Engineer: The surface this binder covers is helical and largely hydrophobic, with a few charged side chains. It belongs to an integral membrane protein from Hypocreaceae, possibly just one domain.

The target is: MSSKSTIPKSLIPALSTSLNVGMALGAWITVLPFANPAYPGPAVAIWFRDFFKPGFIGITSLSAVTIASGIRAAWLRQSSSALPPPPSGSGSGSSSAEQGHQEAKAKKASRWAIAGLVFTLVHFGFGNSVLAIMDKNLSAPELAQGQMAGWIQLHTVRTLTTDVPAWLCFVAALLTEL

The starting 63-residue minibinder is: LNLSGGELSFLFFFFLDEAYDFMMDELERYQRLRKRVEDDGDEEAKEEAEKVYRVLIILFSLF

Modelled complex:
């Protein structure tokens, strides 16, 4: 069948949240060794500052993709419900039941996408904790290894409570659309 | 208004690179202001430090 298939609206946010979770795992693996107190603290502080820049660019870029494409997925399905209803008295046919099923399916997918957006946005509620780590690395660099352990704890909590749930929500939205 | 996808990507990453440099410069300025408050009791520096801190929370929330 060479018919033009509509690409599911939740494909892009499911992919971008998958990449985001993958980057979170990579960051975890990369930072974890620097919690070892055998490393000189001032060197760890410098290293984390330099590590932070590509992480900032990467996560912000993926989050922008997730938010923009997630709004499109949630918003367009809800807006398209403004289509005229079928004429009354024809609603008992199989085409009326199929239209109702497709509308319910679209609403369910939209609810998953909205939930995914909410979890994605909650990720940005951790900014104060990230700032505190960076501030302490600059003001007390001899303790940077302890701050890396603190960052690992922060990163684990944030990833499991926001990024993973967001990813699962957008995967659920995608599977609902298929 | 005829920007290609490659030009938009370049502008976006350039903006993020500049935003990061601004973020780190403001963190250093915050630490200088805080030291001035601690050493000299400078109330003008305290007010400015609080403003800079609010901006920093927003910027570090992006990561």
């Amino acid at each position: 069948m060479s018919s033009k298939s509509t690409i599911p609206k939740s494909l892009i946010p499911a992919l971008s949240t998958s990449l985001n979770v993958g980057m979170a795992l990579g960051a975890w693996i990369t930072v974890l060794p620097f919690a070892n107190p055998a490393y000189p603290g001032p060197a760890v502080a410098i290293w984390f500052r330099d590590f932070f820049k590509p992480g900032f660019i990467g996560i912000t870029s993926l989050s922008a993709v997730t938010i923009a494409s997630g709004i499109r997925a949630a918003w367009l399905r809800q807006s398209s419900s403004a289509l005229p209803p079928p004429p009354s008295g024809s609603g008992s046919g199989s085409s009326s039941a199929e239209q109702g099923h497709q509308e319910a399916k679209a609403k369910k997918a939209s609810r998953w996408a909205i939930a995914g957006l909410v979890f994605t946005l909650v990720h940005f509620g951790f900014g104060n904790s990230v700032l505190a780590i960076m501030d302490k690395n600059l003001s007390a660099p001899e303790l940077a290894q302890g701050q890396m352990a603190g960052w690992i704890q922060l990163h684990t909590v944030r990833t499991l409570t926001t990024d993973v749930p967001a990813w699962l929500c957008f995967v659920a939205a995608l599977l609902t659309e298929l | 208004l005829n920007l290609s996808g490659g030009e938009l990507s370049f502008l976006f990453f350039f903006f993020l690179d500049e935003a990061y440099d601004f973020m780190m410069d403001e963190l250093e300025r915050y630490q200088r202001l805080r030291k001035r408050v601690e050493d000299d009791g400078d109330e003008e520096a305290k007010e400015e430090a609080e403003k800079v801190y609010r901006v920093l929370i927003i910027l570090f929330s992006l990561f």

Analyst: Every contact and effect here comes from computed structures, without experimental confirmation. Each candidate is built on and compared with the reference, the best design so far.

Engineer: Could the binder replacement F12L weaken the predicted interaction?

Analyst: Unlikely; it should stay similar. F12, on the first helix, rests against target S61, while leucine only grazes it, suggesting that this packing matters little. F12 stays.

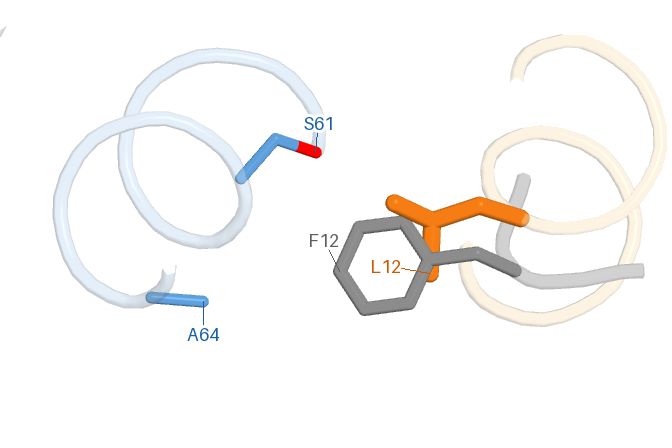
F12L near target S61 and A64, with the old side chain gray, the new one orange and target residues blue. The close-ups each come from a single predicted structure, whose polar contacts are dashed; the discussion ignores those that don't recur across predictions.

Engineer: Do R34N and L56K together push predicted affinity up or down?

Analyst: Down. In the reference, R34 on the first helix forms a salt bridge with target D135, and L56 on the second meets target L131. The candidate cannot be placed reliably, so its contacts are unknown. Losing the charge pair or putting lysine beside a hydrophobic residue could each hurt. Neither is kept.

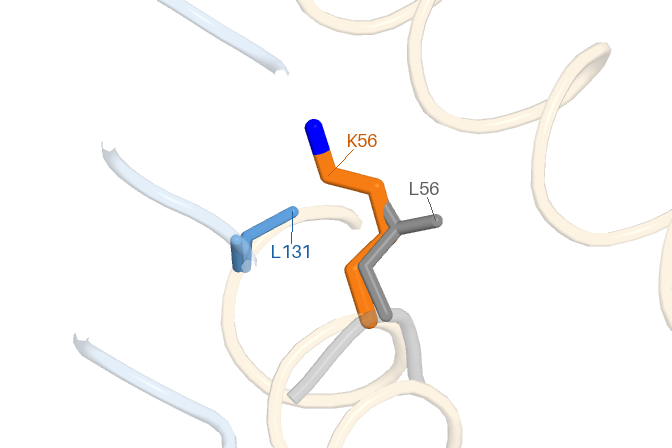
L56K beside target L131.

Engineer: Is the F12N variant expected to bind worse?

Analyst: No, about equally. Asparagine trades packing for a hydrogen bond to target S61, and the backbone of binder F63 gains one to target R158. A polar partner apparently suits the serine too, but the reference stands.

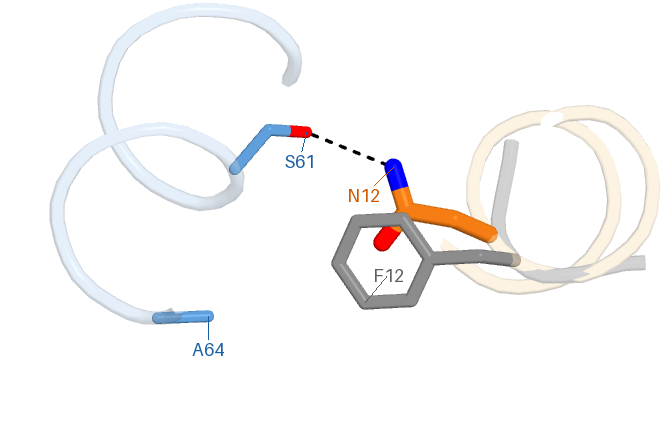
F12N near target S61 and A64.

Engineer: Hypothetically, would R34Q with F60L make binding worse or better?

Analyst: Worse, by prediction. The pair removes the charge facing target D135 and a second-helix ring nestled among target F52, V130, L131 and M134. No dependable bound arrangement emerges, and either loss could be responsible. Both replacements are dropped.

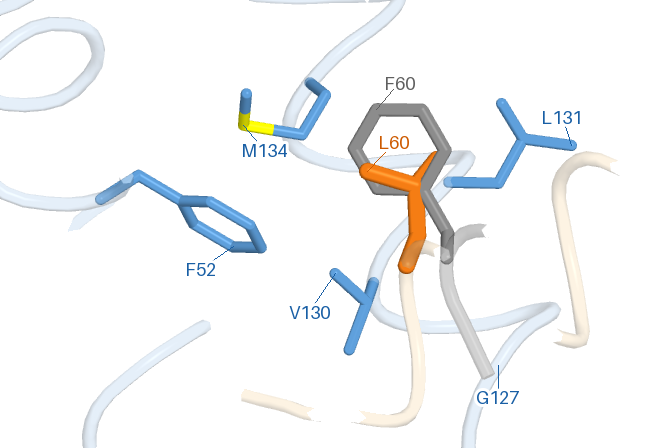
F60L among target F52, V130, L131 and M134.

Engineer: Could I57V, on the binder's second helix, weaken the interaction?

Analyst: Unlikely; it is predicted to strengthen it. Isoleucine only brushes target G127, N128 and L131, whereas the smaller valine settles against N128. The binder's F63 backbone gains a hydrogen bond to target R158. However, binder Y53 and S61 lose theirs to target N128 and F124, and binder Q31 leaves target L138. A closer fit may outweigh those losses. This becomes the reference.

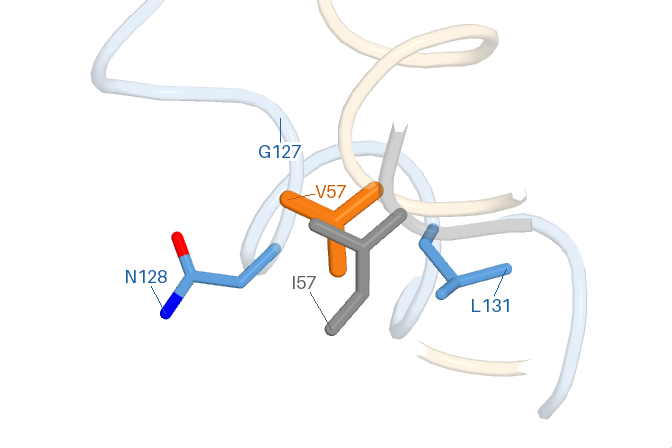
I57V beside target G127, N128 and L131.

Engineer: Does binder S61N move predicted affinity up or down?

Analyst: Neither direction, it seems. On the second helix, serine lies against target F124, while asparagine hydrogen-bonds to the backbone of target G127. Elsewhere, packing is gained at target L138 and G127, but binder F60 and F63 leave target F52 and I59. The changes may cancel, and serine stays.

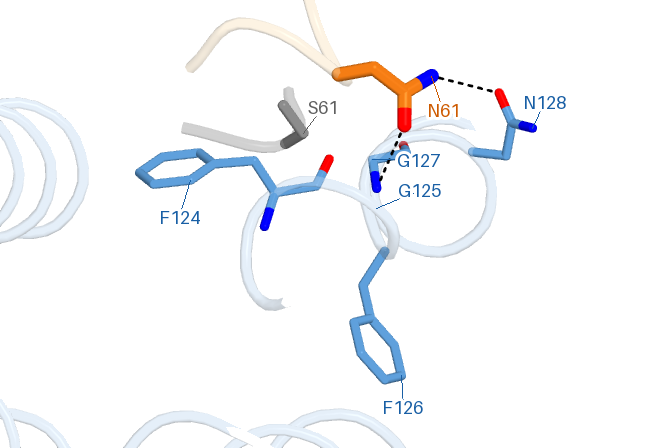
S61N near target F124, G127 and N128.

Engineer: Is E18D expected to bind worse?

Analyst: No, about equally. Neither acid at this first-helix position holds a lasting target contact, so length probably matters little. E18 stays.

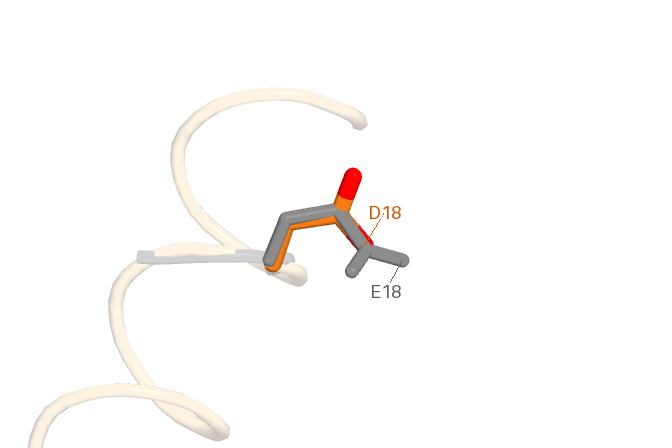
E18D, with no target residue near enough to draw.

Engineer: Would Y30W make predicted binding worse or better?

Analyst: Better. Tyrosine on the first helix scarcely reaches target D135, but tryptophan lies against both D135 and L131. Its broader ring plausibly covers hydrophobic surface that tyrosine misses. W30 joins the reference.

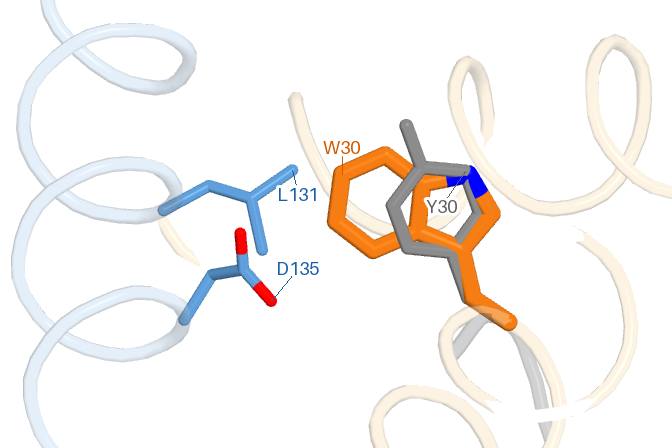
Y30W beside target L131 and D135.

Engineer: Could E38A weaken the interaction?

Analyst: Unlikely; the prediction is similar. Neither glutamate nor alanine at this first-helix site steadily engages the target, so the charge appears dispensable. The reference is unchanged.

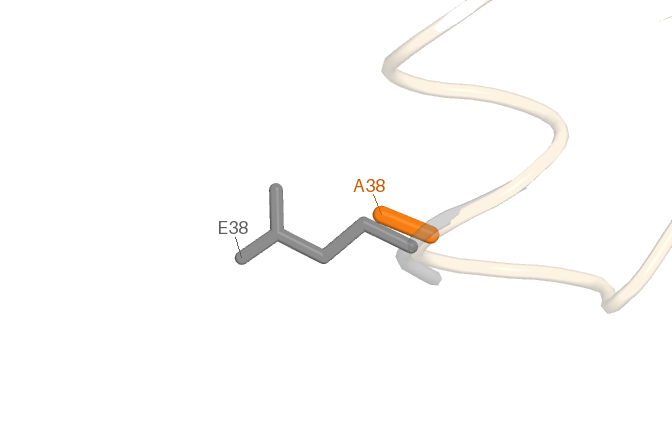
E38A, with no target residue near enough to draw.

Engineer: Which way does L56V push predicted affinity?

Analyst: Down. Valine still touches target L131, as leucine does, but binder W30 loses its hold there. Binder F63 also leaves target F51, while gaining a backbone hydrogen bond to target H123. The shorter, beta-branched side chain may support the surrounding packing less well. L56 stays.

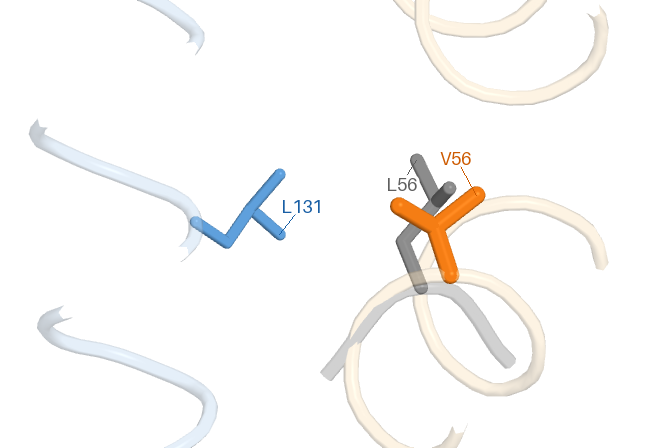
L56V beside target L131.

Engineer: Is the candidate with A19L and F63Y expected to bind worse?

Analyst: No, better. On the first helix, leucine reaches target F56, where alanine has no stable contact. At the binder's tail, tyrosine keeps the ring's contacts with target F52, G55, F56 and I59, gives up F51 and W151, and switches its backbone hydrogen bond from target R158 to H123. Binder L62 adds packing against target T60, while binder M23 leaves target F52. Extra burial of target F56 may help, but neither replacement can be credited alone. Both enter the reference.

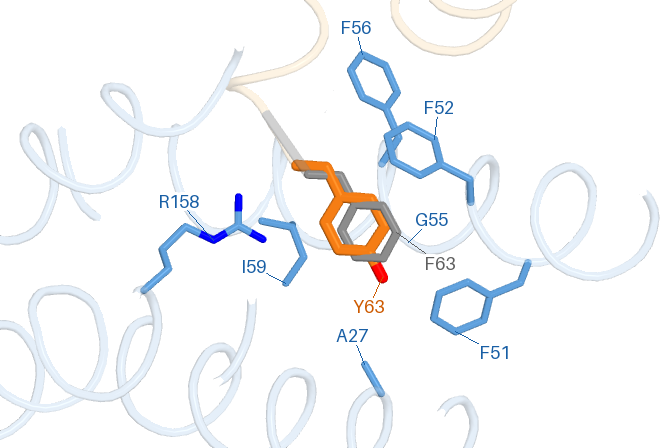
F63Y among target F51, F52, G55, F56, I59 and R158.

Engineer: Hypothetically, would L16F with Q31W make binding worse or better?

Analyst: Worse, as modelled. Both sit on the first helix. F16 keeps leucine's contacts with target I57 and T60 and adds S61. W31 retains a hydrogen bond to target D135 and reaches L138, but loses glutamine's bond to the D135 backbone. Although binder M23 regains target F52, binder M24 and L27 leave target M134, and binder F13 leaves target S61. The added bulk may shift the helix. Neither is kept.

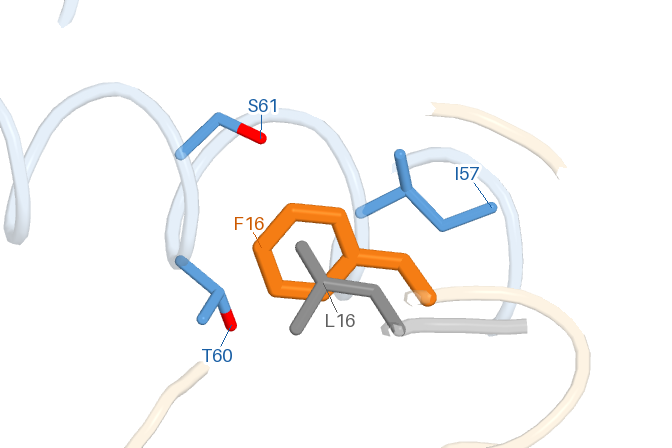
L16F near target I57, T60 and S61.

Engineer: Could R34K weaken the predicted interaction?

Analyst: Unlikely; it should stay similar. Lysine preserves the salt bridge to target D135, and binder M23 regains target F52. Either positive side chain seems adequate, and R34 remains.

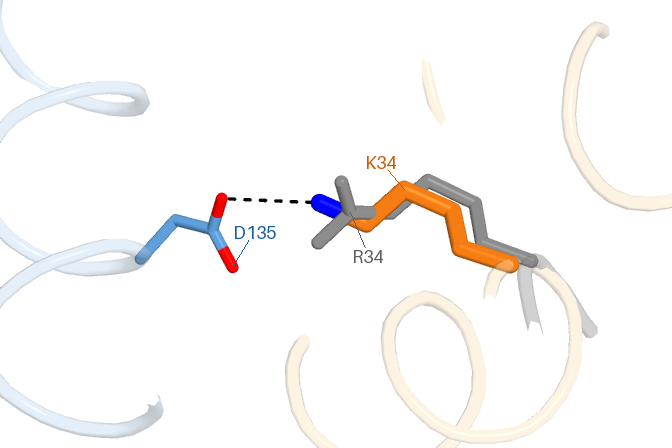
R34K beside target D135.

Engineer: Does F12Y send predicted affinity up or down?

Analyst: Neither, it seems. Tyrosine keeps the packing against target S61 and adds a hydrogen bond, while binder F13 and L16 lose touch with target S61 and T60, respectively. Like leucine and asparagine, it suggests a tolerant position. F12 stays.

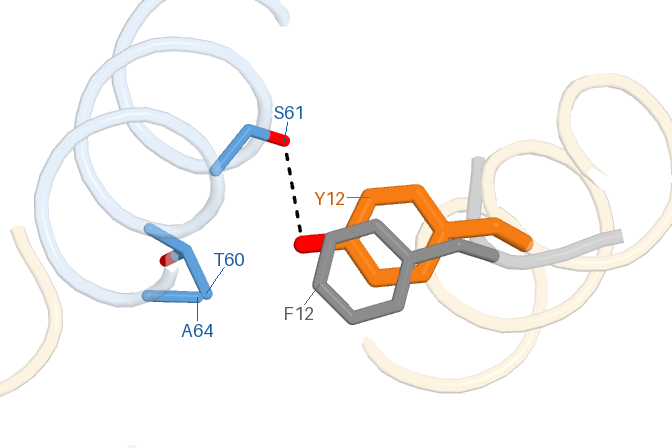
F12Y near target T60, S61 and A64.

Engineer: Is L8S expected to bind worse?

Analyst: No, about equally. Neither residue, early in the first helix, has a consistent target partner. Binder Y63 picks up target W151 without evident benefit, and the reference stands.

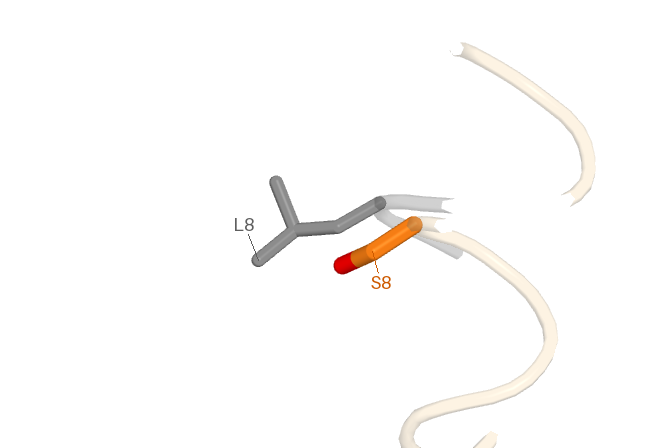
L8S, with no target residue near enough to draw.

Engineer: Would D17E make predicted binding worse or better?

Analyst: Neither better nor worse. The longer acid keeps this first-helix salt bridge to target K53 and also lies along the lysine, while binder M23 regains target F52. Either length seems to present the charge adequately. D17 stays.

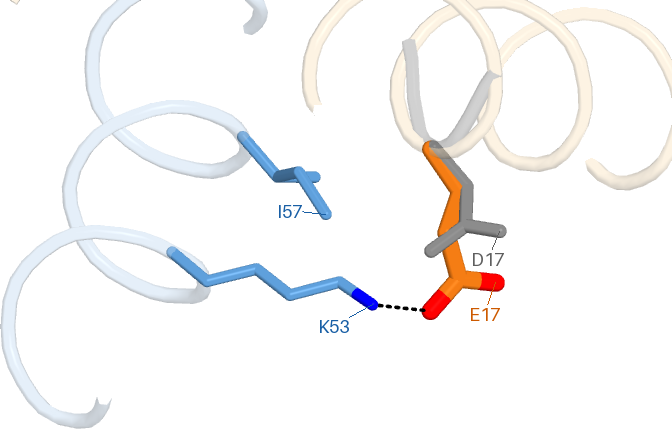
D17E near target K53 and I57.

Engineer: Could Y53H with Y63R weaken the interaction?

Analyst: Unlikely; it is predicted to stay similar. On the second helix, histidine exchanges packing against target L131 for a hydrogen bond to N128. Arginine retains target F52, G55 and F56, perhaps through its aliphatic stem, but loses I59. Its backbone bond moves from target H123 to R158, with the two positive charges close together. Gains may offset losses, and neither is adopted.

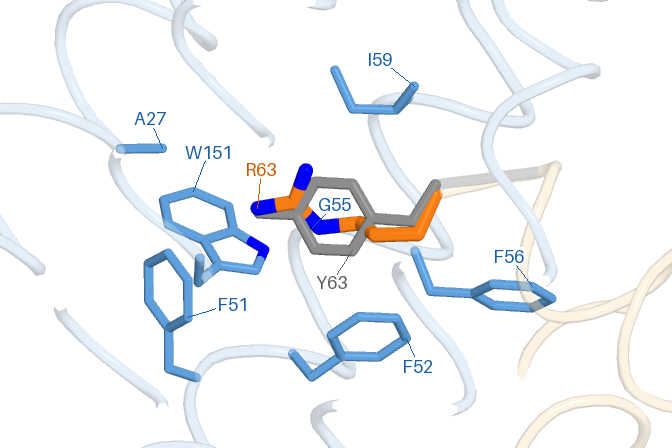
Y63R among target F52, G55, F56 and I59.

Engineer: Do F60M and Y63V push predicted affinity up or down?

Analyst: Down. Methionine keeps phenylalanine's partners and adds target G127. Valine holds target F52 and F56 but loses G55, I59 and the bond to H123. Binder F13 and L62 also lose packing against target S61 and T60, though binder M23 regains target F52. Poorer filling at the tail is plausible, but the two effects cannot be separated. Both are dropped.

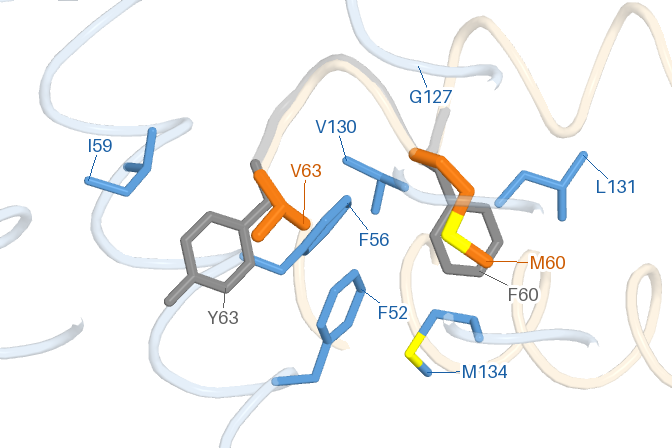
F60M and Y63V near target F52, F56, I59, G127, L131 and M134.

Engineer: Which design comes out best overall?

Analyst: The one carrying A19L, Y30W, I57V and F63Y, whose confidently modelled interface is predicted to be far better than the starting one.

Its sequence is: LNLSGGELSFLFFFFLDELYDFMMDELERWQRLRKRVEDDGDEEAKEEAEKVYRVLVILFSLY

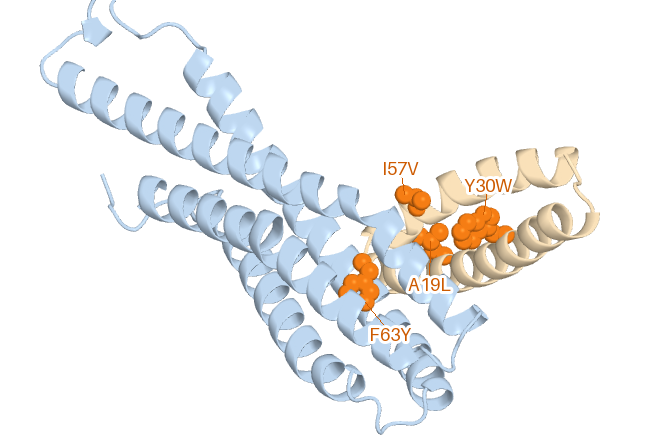
The final complex, with the target pale blue, the binder pale orange and side chains that differ from the start as orange spheres.

Engineer: What does this target want from a binder?

Analyst: The predictions favor hydrophobic cover over two patches. Around target F52 and F56, the binder supplies L19, Y20, M23, L62 and a large side chain at 63. Around target L131 and M134, it supplies M24, L27, a broad ring at 30, leucine at 56 and phenylalanine at 60, with compact V57 beside target N128.

Polar partners flank that packing: binder acids at 17 and 21 face target K53, while Q31 and a positive residue at 34 face target D135. Binder positions 8, 12, 18 and 38 appear tolerant.

The predictions disfavor valine at 56. With less certainty, because these replacements come in pairs, they also argue against a neutral residue at 34, lysine at 56, bulky rings at 16 and 31, losing the ring at 60, and shrinking 63 to valine.